# Tuning a minibinder against a Clostridiaceae flavin reductase-like protein

The target is a flavin reductase-like domain-containing protein from Clostridiaceae, possibly a single domain of it.

Target sequence: MKTNSNYQNKVNDLVSQLHEGCFLVSNNEKEINVMTIGCALIGYMWQMPMAMVLVRDTRHTKELLESSDVFTINIPKKFEMLRELEICGKASGRKVDKFEKCNFKTASTDSGAIYITGCKTVLECNIVYKQIVTSSNLRSDILNNIYSNEDYHTLYFAEITRII

Starting minibinder: DQDMEVTEFEFKKGNKNILILITDKEVRVLWWVPENILKVSVNIKTGEYKQRITGKVSKKIIELIKKILYAGLDYAKQ

Folding the sequences together gives this model.
């Protein structure tokens, strides 16, 4: 399968923005959620364009990704949406309607994934593999520094099916 | 990931922006202009201060934003 050379042209959009954040939007038939992510990979694996994101076990997004196989990575233009990135990094979707608070305008893909309009680039993703971080497989400095509270991430590996 | 309310104050003048976020765990202040960002926070319970800079931010701006941060902390403790 190919999203062709288009994903290669978007690698820098993702990688250069991660330090300020991107929006991970997840949805199922009942609800949508947004969270800010600062960790992701993009590349080519299993003969497809691939993204990987980390979601902590305690995040509301985890529940949606477990009930649906689609999400979008929404990459702001540089130095834009900083307020929204902070809000979506701190507030829980369980208590706060972040879409209303941030005044996001959204649209849907043909596959039913929801994305934020006005971003520089949107990656539509379909989950192909997931794995909770296994503590015995981590180098001890990462385990002690990132997971001292034992709130592990799940790795979500997803095919990039569309670039908007 | 946190089940919390977020209180927000936002101030803009020209290309300069200040955002104050208050949660039950921390007070957080962002100041930014094109290409330069200052983020500071203080934990409400422990008093732990954190700072992150992208680009260049003058000492005078850092001092001003820290004053705003600690005024926000006083507000949050009411």
């Amino acid at each position: 399968m190919k999203t062709n050379s288009n994903y290669q042209n978007k690698v820098n959009d993702l990688v250069s923005q991660l330090h300020e954040g991107c929006f991970l939007v997840s949805n199922n038939e009942k609800e949508i959620n947004v969270m800010t992510i600062g960790c992701a990979l993009i590349g080519y694996m299993w003969q497809m364009p691939m993204a990987m994101v980390l979601v902590r076990d305690t995040r509301h997004t985890k529940e949606l990704l477990e009930s649906s196989d689609v999400f979008t990575i929404n990459i702001p233009k540089k130095f834009e949406m900083l307020r929204e990135l902070e809000i979506c990094g701190k507030a829980s979707g369980r208590k706060v309607d972040k879409f209303e608070k941030c005044n996001f305008k959204t649209a849907s893909t043909d596959s039913g994934a929801i994305y934020i309009t006005g971003c520089k680039t949107v990656l539509e993703c379909n989950i192909v593999y997931k794995q909770i971080v296994t503590s015995s497989n981590l180098r001890s400095d990462i385990l002690n520094n990132i997971y001292s509270n034992e709130d592990y991430h799940t790795l979500y590996f997803a095919e990039i099916t569309r670039i908007i | 990931d946190q089940d919390m309310e977020v209180t927000e104050f936002e101030f803009k003048k020209g290309n300069k922006n200040i955002l104050i976020l208050i949660t039950d765990k921390e007070v957080r202040v962002l100041w930014w202009v094109p290409e330069n960002i200052l983020k500071v926070s203080v934990n409400i319970k422990t008093g732990e201060y954190k700072q992150r800079i992208t680009g260049k931010v003058s000492k005078k701006i850092i001092e001003l934003i820290k004053k705003i941060l600690y005024a926000g902390l006083d507000y949050a403790k009411q």

All structures and binding outcomes here are computed predictions, and none was measured in an experiment.

## The binder's N-terminal loop and early strands

Round 1 introduced D1P/L21F/E26Q/K39L into the starting design, the first parent. Binder D1, in the N-terminal loop, rested on target R59 near the like-charged D151. On the strands, L21 lay against target E86, E26 formed a salt bridge with target K90, and K39 bridged to target E20 and E86.

The result was a large predicted loss. F21 spread across target E86, I87 and K90, but P1 made no lasting contact, and Q26 and L39 only grazed the target. The larger ring probably could not make up for the missing salt bridges, though the mutations were not tested separately.

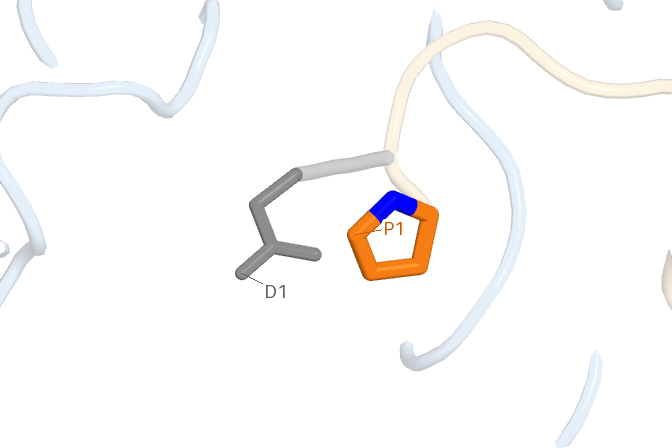
D1P, with the old binder overlaid on the new pose and no target residue near enough to draw; close-ups show old side chains in gray, new ones in orange and target residues in blue. The close-ups each come from a single predicted structure, whose polar contacts are dashed; only those that persist from model to model count as bonds in the text.

Round 2 tried D3Y/E8Q/L19I/L21F. Binder D3 hydrogen-bonded to target S92 and touched K95, while E8 on the first strand paired with target R83 and K101. On the second strand, L19 covered target R83 and E86 beside L21.

This variant ranked far worse. Y3 lay against target S92 and R94, I19 kept only R83, and F21 touched E86 and I87. Q8 scarcely reached the target. An amide resembles glutamate in size but cannot balance basic neighbors, so the lost charge was a plausible contributor.

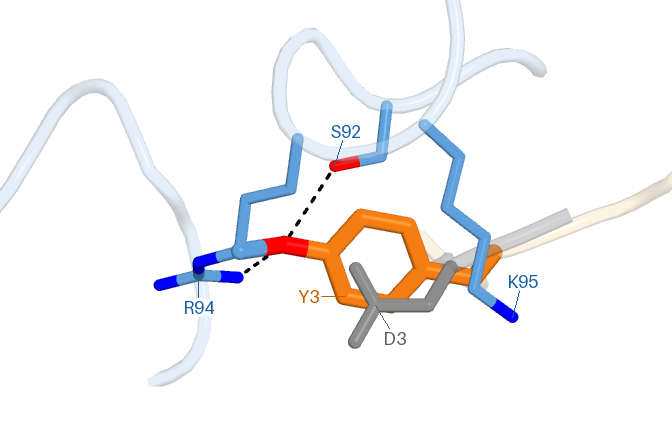
D3Y beside target S92, R94 and K95.

## The surface around target E20 and E86

In round 3 the mutations were E5D/R28H/I37E/R52Y. Binder E5 had no steady partner, and R28 on the third strand bridged to target E86 while lying against the like-charged K90. I37 on the fourth strand touched target E20, F79 and L82. R52 on the fifth bridged to target E20 and hydrogen-bonded to the H19 backbone.

Together they were predicted to destabilize the complex severely. D5 reached target K95, but H28 kept only K90 and Y52 was left skimming the surface. E37 brought a negative charge close to target E20, and the salt bridges of binder E26 and K39 to K90 and E20 also disappeared. Removing positive charge while adding an acid likely suited this acidic patch poorly.

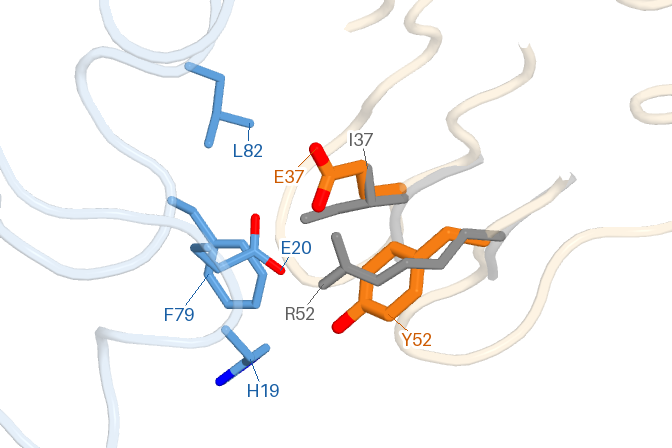
I37E and R52Y with target H19, E20, F79 and L82.

Round 4 combined D1E/V6E/L19F/L21K. In the parent, D1 touched target R59, V6 sat on target A91, and the two leucines lay over target R83 and E86.

A large predicted loss followed, and the pose shifted. E6 and K21 hydrogen-bonded to the backbones of target S92 and E86 respectively, F19 extended to I87, and E1 had no stable contact. Meanwhile, the salt bridges from binder E8 to target R83 and from binder E26 to target K90 broke. The new hydrogen bonds seem to have come at the expense of existing pairs.

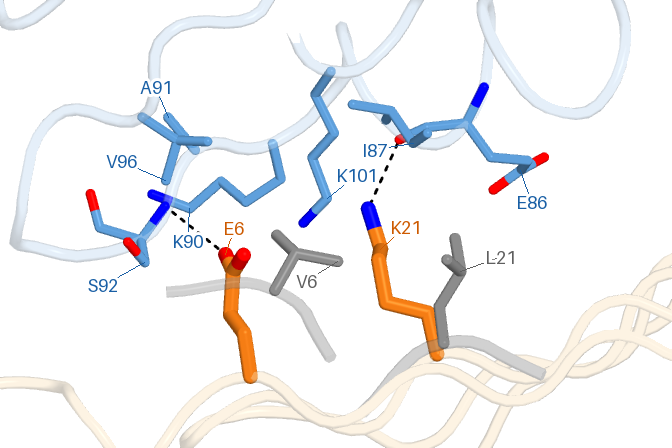
V6E and L21K among target E86, I87, K90, A91, S92, V96 and K101.

Round 5 tested Q2D/L30Y. Binder Q2 shared a backbone hydrogen bond with target S92, and L30 on the third strand lay against target E86.

The pair ranked much worse than the parent. The complex could not be modelled with confidence, so there were no reliable contacts to interpret. Tyrosine may have been too bulky at position 30, but that remained a guess.

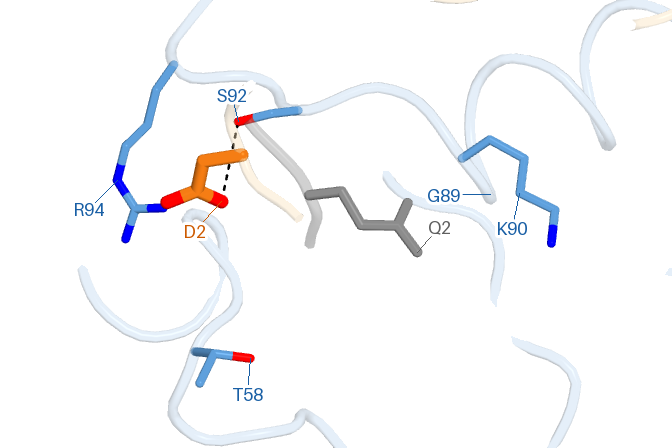
Q2D with target T58, G89, K90, S92 and R94.

Round 6 applied E8R/E26P, replacing the binder glutamates that paired with target R83 and K101 and with target K90.

These mutations were predicted to destabilize the complex greatly, and again the binder's placement was uncertain. On general grounds, arginine would repel the former partners of E8. Proline would remove a charge and could disturb the third strand, since it has no backbone NH to donate.

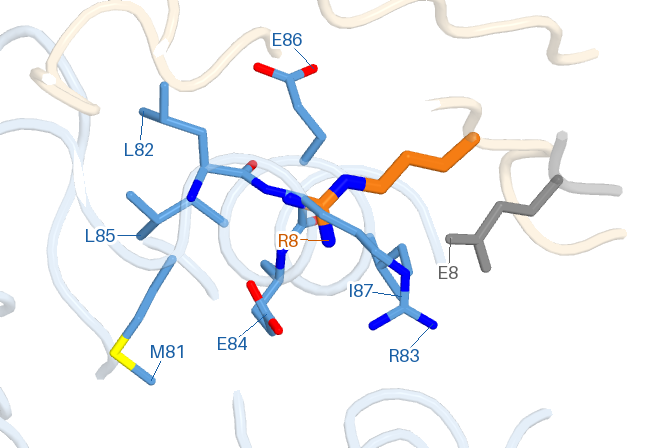
E8R overlaid on the parent's pose, with target M81, L82, R83, E84, L85, E86 and I87.

Round 7 brought in R28Q/E35H/R52F/T54D. Binder R28 and R52 formed salt bridges with target E86 and E20 respectively. E35, in a loop, touched target F79, and T54 on the fifth strand hydrogen-bonded to target E20.

The outcome was a predicted loss. Q28 hydrogen-bonded to target E86 and K90, H35 stayed on F79, and F52 rested on H19. However, D54 placed an acid near target E20, which lost its bridges to binder positions 39 and 52. As in round 3, E20 apparently fared badly when a positive partner was withdrawn and a negative neighbor added.

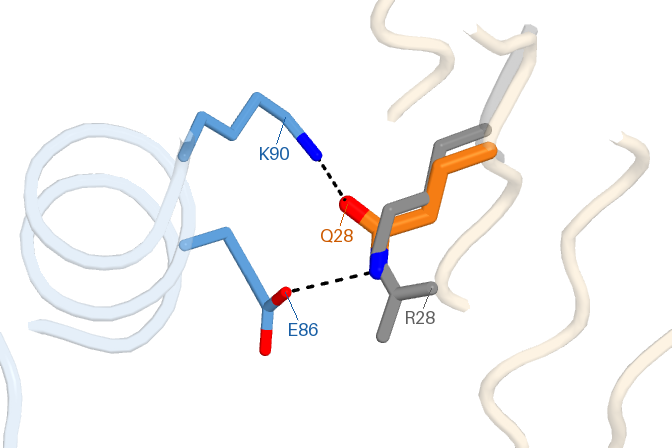
R28Q next to target E86 and K90.

Round 8 paired Q2H/K39S, altering the binder residue that bonded to the target S92 backbone and the lysine that bridged target E20 and E86.

It ranked worse. H2 only brushed target S92, and S39 hardly reached E86. Serine is short and uncharged, and leucine had also failed to hold these contacts in round 1. Both results suggested that position 39 needed lysine's reach and charge, although neither mutation was made alone.

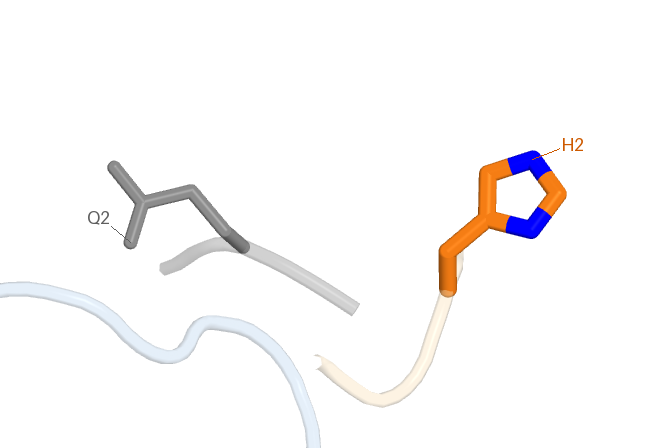
Q2H, with the old binder overlaid on the new pose and no target residue within drawing range.

## The target helix bearing L82, R83 and E86

Round 9 made E10Y/R28K. Binder E10 on the first strand formed a salt bridge with target R83, while R28 bridged to target E86 and pressed against K90.

The pair gave a predicted gain and became the new parent. Y10 lay against target R83, and K28 kept the E86 salt bridge while also packing against that residue. K28 remained near the like-charged K90 but no longer rested on it. Binder L21 gained contact with target K90, and W32 with R83.

An aromatic ring can sit favorably along an arginine, and the slimmer lysine may have fitted better between E86 and K90. Unlike histidine or glutamine, it preserved a full positive charge. Either mutation, or both, could have produced the gain.

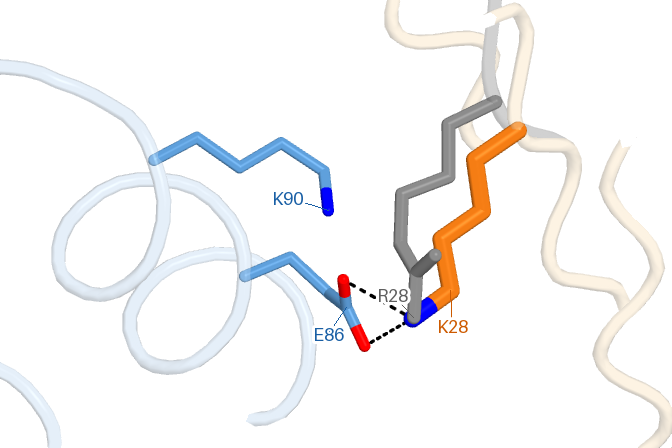
R28K with target E86 and K90.

Round 10 added E8P/I37L to this parent. Binder E8 still paired with target R83 and K101, and I37 touched target E20, F79 and L82.

The variant was predicted to destabilize the complex. P8 touched target R83 without any salt bridge, and L37 kept only F79. The contacts recently gained by binder L21 and W32 vanished, as did that of E35 with target F79. The lost charge may have mattered, along with strand geometry, which suits proline poorly and often favors isoleucine over leucine.

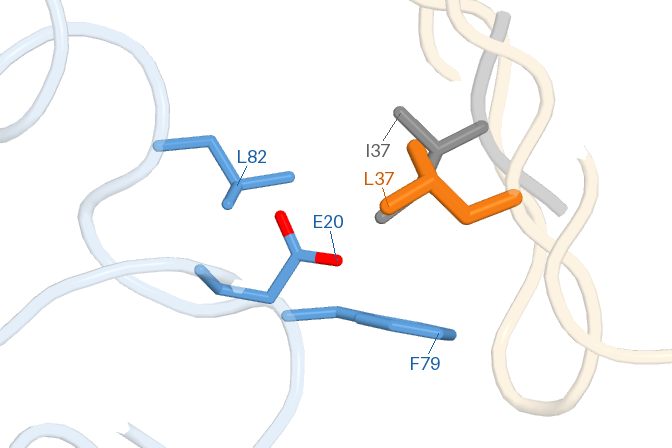
I37L near target E20, F79 and L82.

## The binder's N-terminus and the target loops at R59 and K90–K95

Round 11 examined D1G/D3E/L30Q/E35A. In the parent, D1 sat near the like-charged target D151, D3 touched K95, L30 lay on E86, and E35 on F79.

This combination ranked worse. G1 grazed target T58, and E3 hydrogen-bonded to the target H60 backbone while touching S92 and R94. Q30 and A35 kept their predecessors' partners, but binder L21 no longer packed against target K90, nor K28 against E86. Looser packing on the helix might have contributed, though the contacts offered no clear explanation.

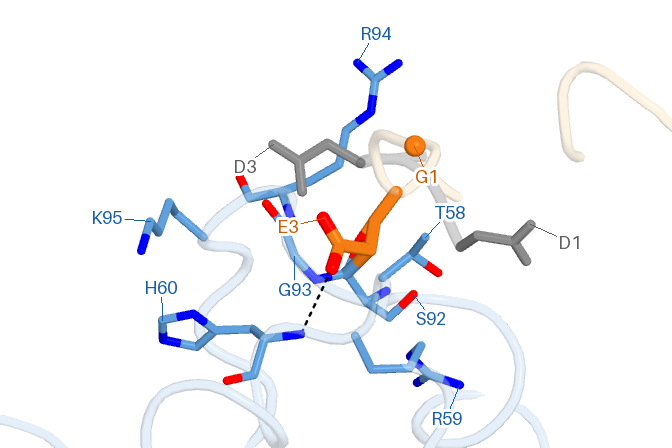
D3E and D1G with target T58, R59, H60, S92, G93, R94 and K95.

Round 12 introduced Q2D/M4Q/V33I/P34N. By now binder Q2 only skimmed target S92, and M4 made glancing contact with target K90, A91 and S92. V33, on the third strand, and P34, in the following loop, had no steady partners.

The set was predicted to stabilize the complex and was carried forward as the parent. D2 settled against target R59, Q4 formed a backbone-to-backbone hydrogen bond with target K90, and the unchanged D3 gained a salt bridge to target R94. I33 stayed clear of the target, N34 just brushed F79, and binder I37 lost its contact with F79.

An acidic N-terminal loop probably sat better against these basic target loops, though no single mutation could be credited. Q2D had also been part of the large predicted loss in round 5, a reminder that a combination's result does not judge each of its members.

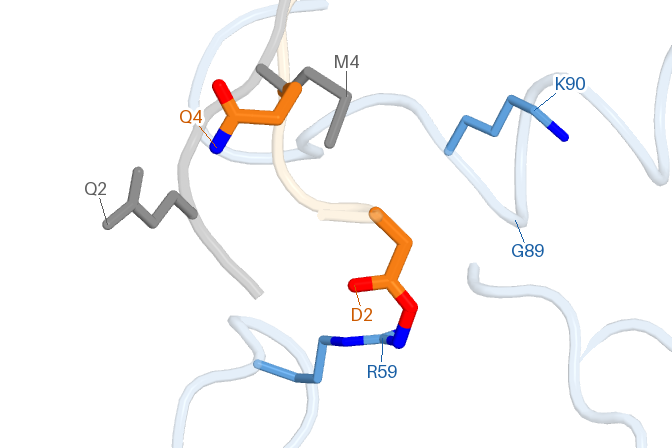
Q2D and M4Q with target R59, G89 and K90, the old binder overlaid on the new pose.

Round 13 turned two acids into amides with D2N/E8Q. Binder D2 had rested on target R59, and E8 had bridged to target R83 and K101.

The predicted loss was large. N2 stayed on target R59 and added a hydrogen bond, Q8 hydrogen-bonded to R83 and touched I87, and binder I37 regained F79. With shapes so similar, charge was the likely difference: neutral hydrogen bonds did not appear to replace salt bridges. Every variant lacking E8 had ranked worse, always alongside other mutations.

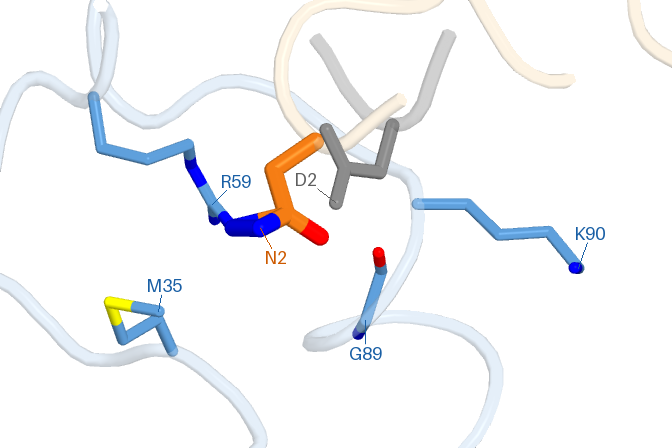
D2N with target M35, R59, G89 and K90.

Round 14 tried D1E/E5R. Binder D1 made only light contact with target K90, whereas E5 lay against target K95.

The pair ranked below the parent. E1 loosely approached target R59, G89 and K90, and R5 kept little contact with K95. Reversing a charge beside that lysine was a plausible cause, and the longer acid at position 1 found no firm partner to compensate.

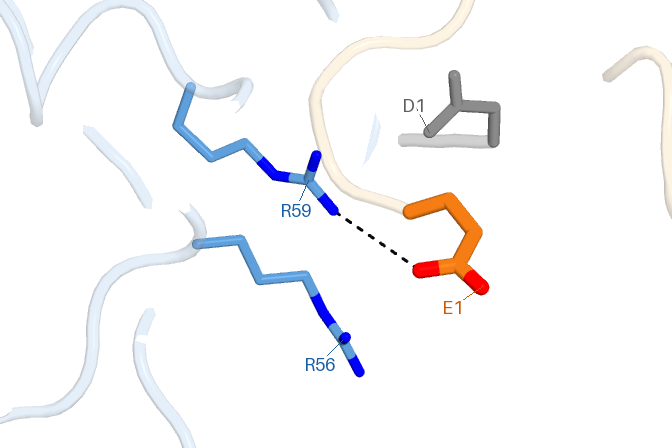
D1E near target R56 and R59.

Round 15 tested D3I/L21I. Binder D3 touched target S92 and bridged to R94, while L21 spanned target E86 and K90.

These mutations were predicted to destabilize the complex. I3 touched target K95 instead, I21 kept only K90, and the backbone bond between binder Q4 and target K90 was lost. Aspartate may have helped position the loop through both its charge and its short length, since tyrosine and even glutamate had also appeared in worse-ranked variants.

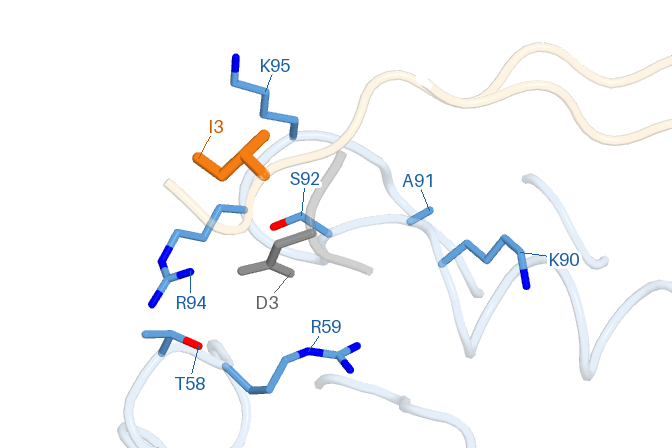
D3I with target T58, R59, K90, A91, S92, R94 and K95.

## The interface as a whole

The best design came from round 12 and carried Q2D/M4Q/E10Y/R28K/V33I/P34N. It ranked far better than the starting design, and its interface was predicted with confidence.

Final minibinder: DDDQEVTEFYFKKGNKNILILITDKEVKVLWWINENILKVSVNIKTGEYKQRITGKVSKKIIELIKKILYAGLDYAKQ

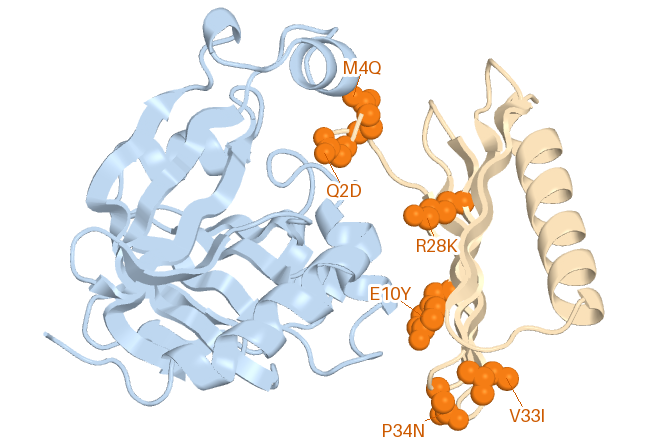
The final complex, with the target in pale blue, the binder in pale orange and the side chains that differ from the start as orange spheres.

The predictions favored a binder that matched the target's charges patch by patch, though mutations always came in groups and individual roles were inferred. Acids suited the basic sites: binder E8 facing target R83 and K101, E26 facing K90, and D2, D3 and E5 facing R59, R94 and K95. Long positive side chains suited the acidic sites: binder K28 and K39 at target E86, and K39 and R52 at target E20.

Between these pairs, the favored design covered the target helix with aromatic Y10 and W32 and aliphatic L19, L21, L30 and I37. Binder V6 and the Q4 backbone held the target loop around K90.

The predictions disfavored variants that neutralized or reversed the paired charges, placed acids near target E20, put proline into strands, or replaced the contacting leucines. The one salt bridge given up in a predicted gain was that of binder E10, where tyrosine took over the contact with target R83 while E8 still supplied the opposing charge.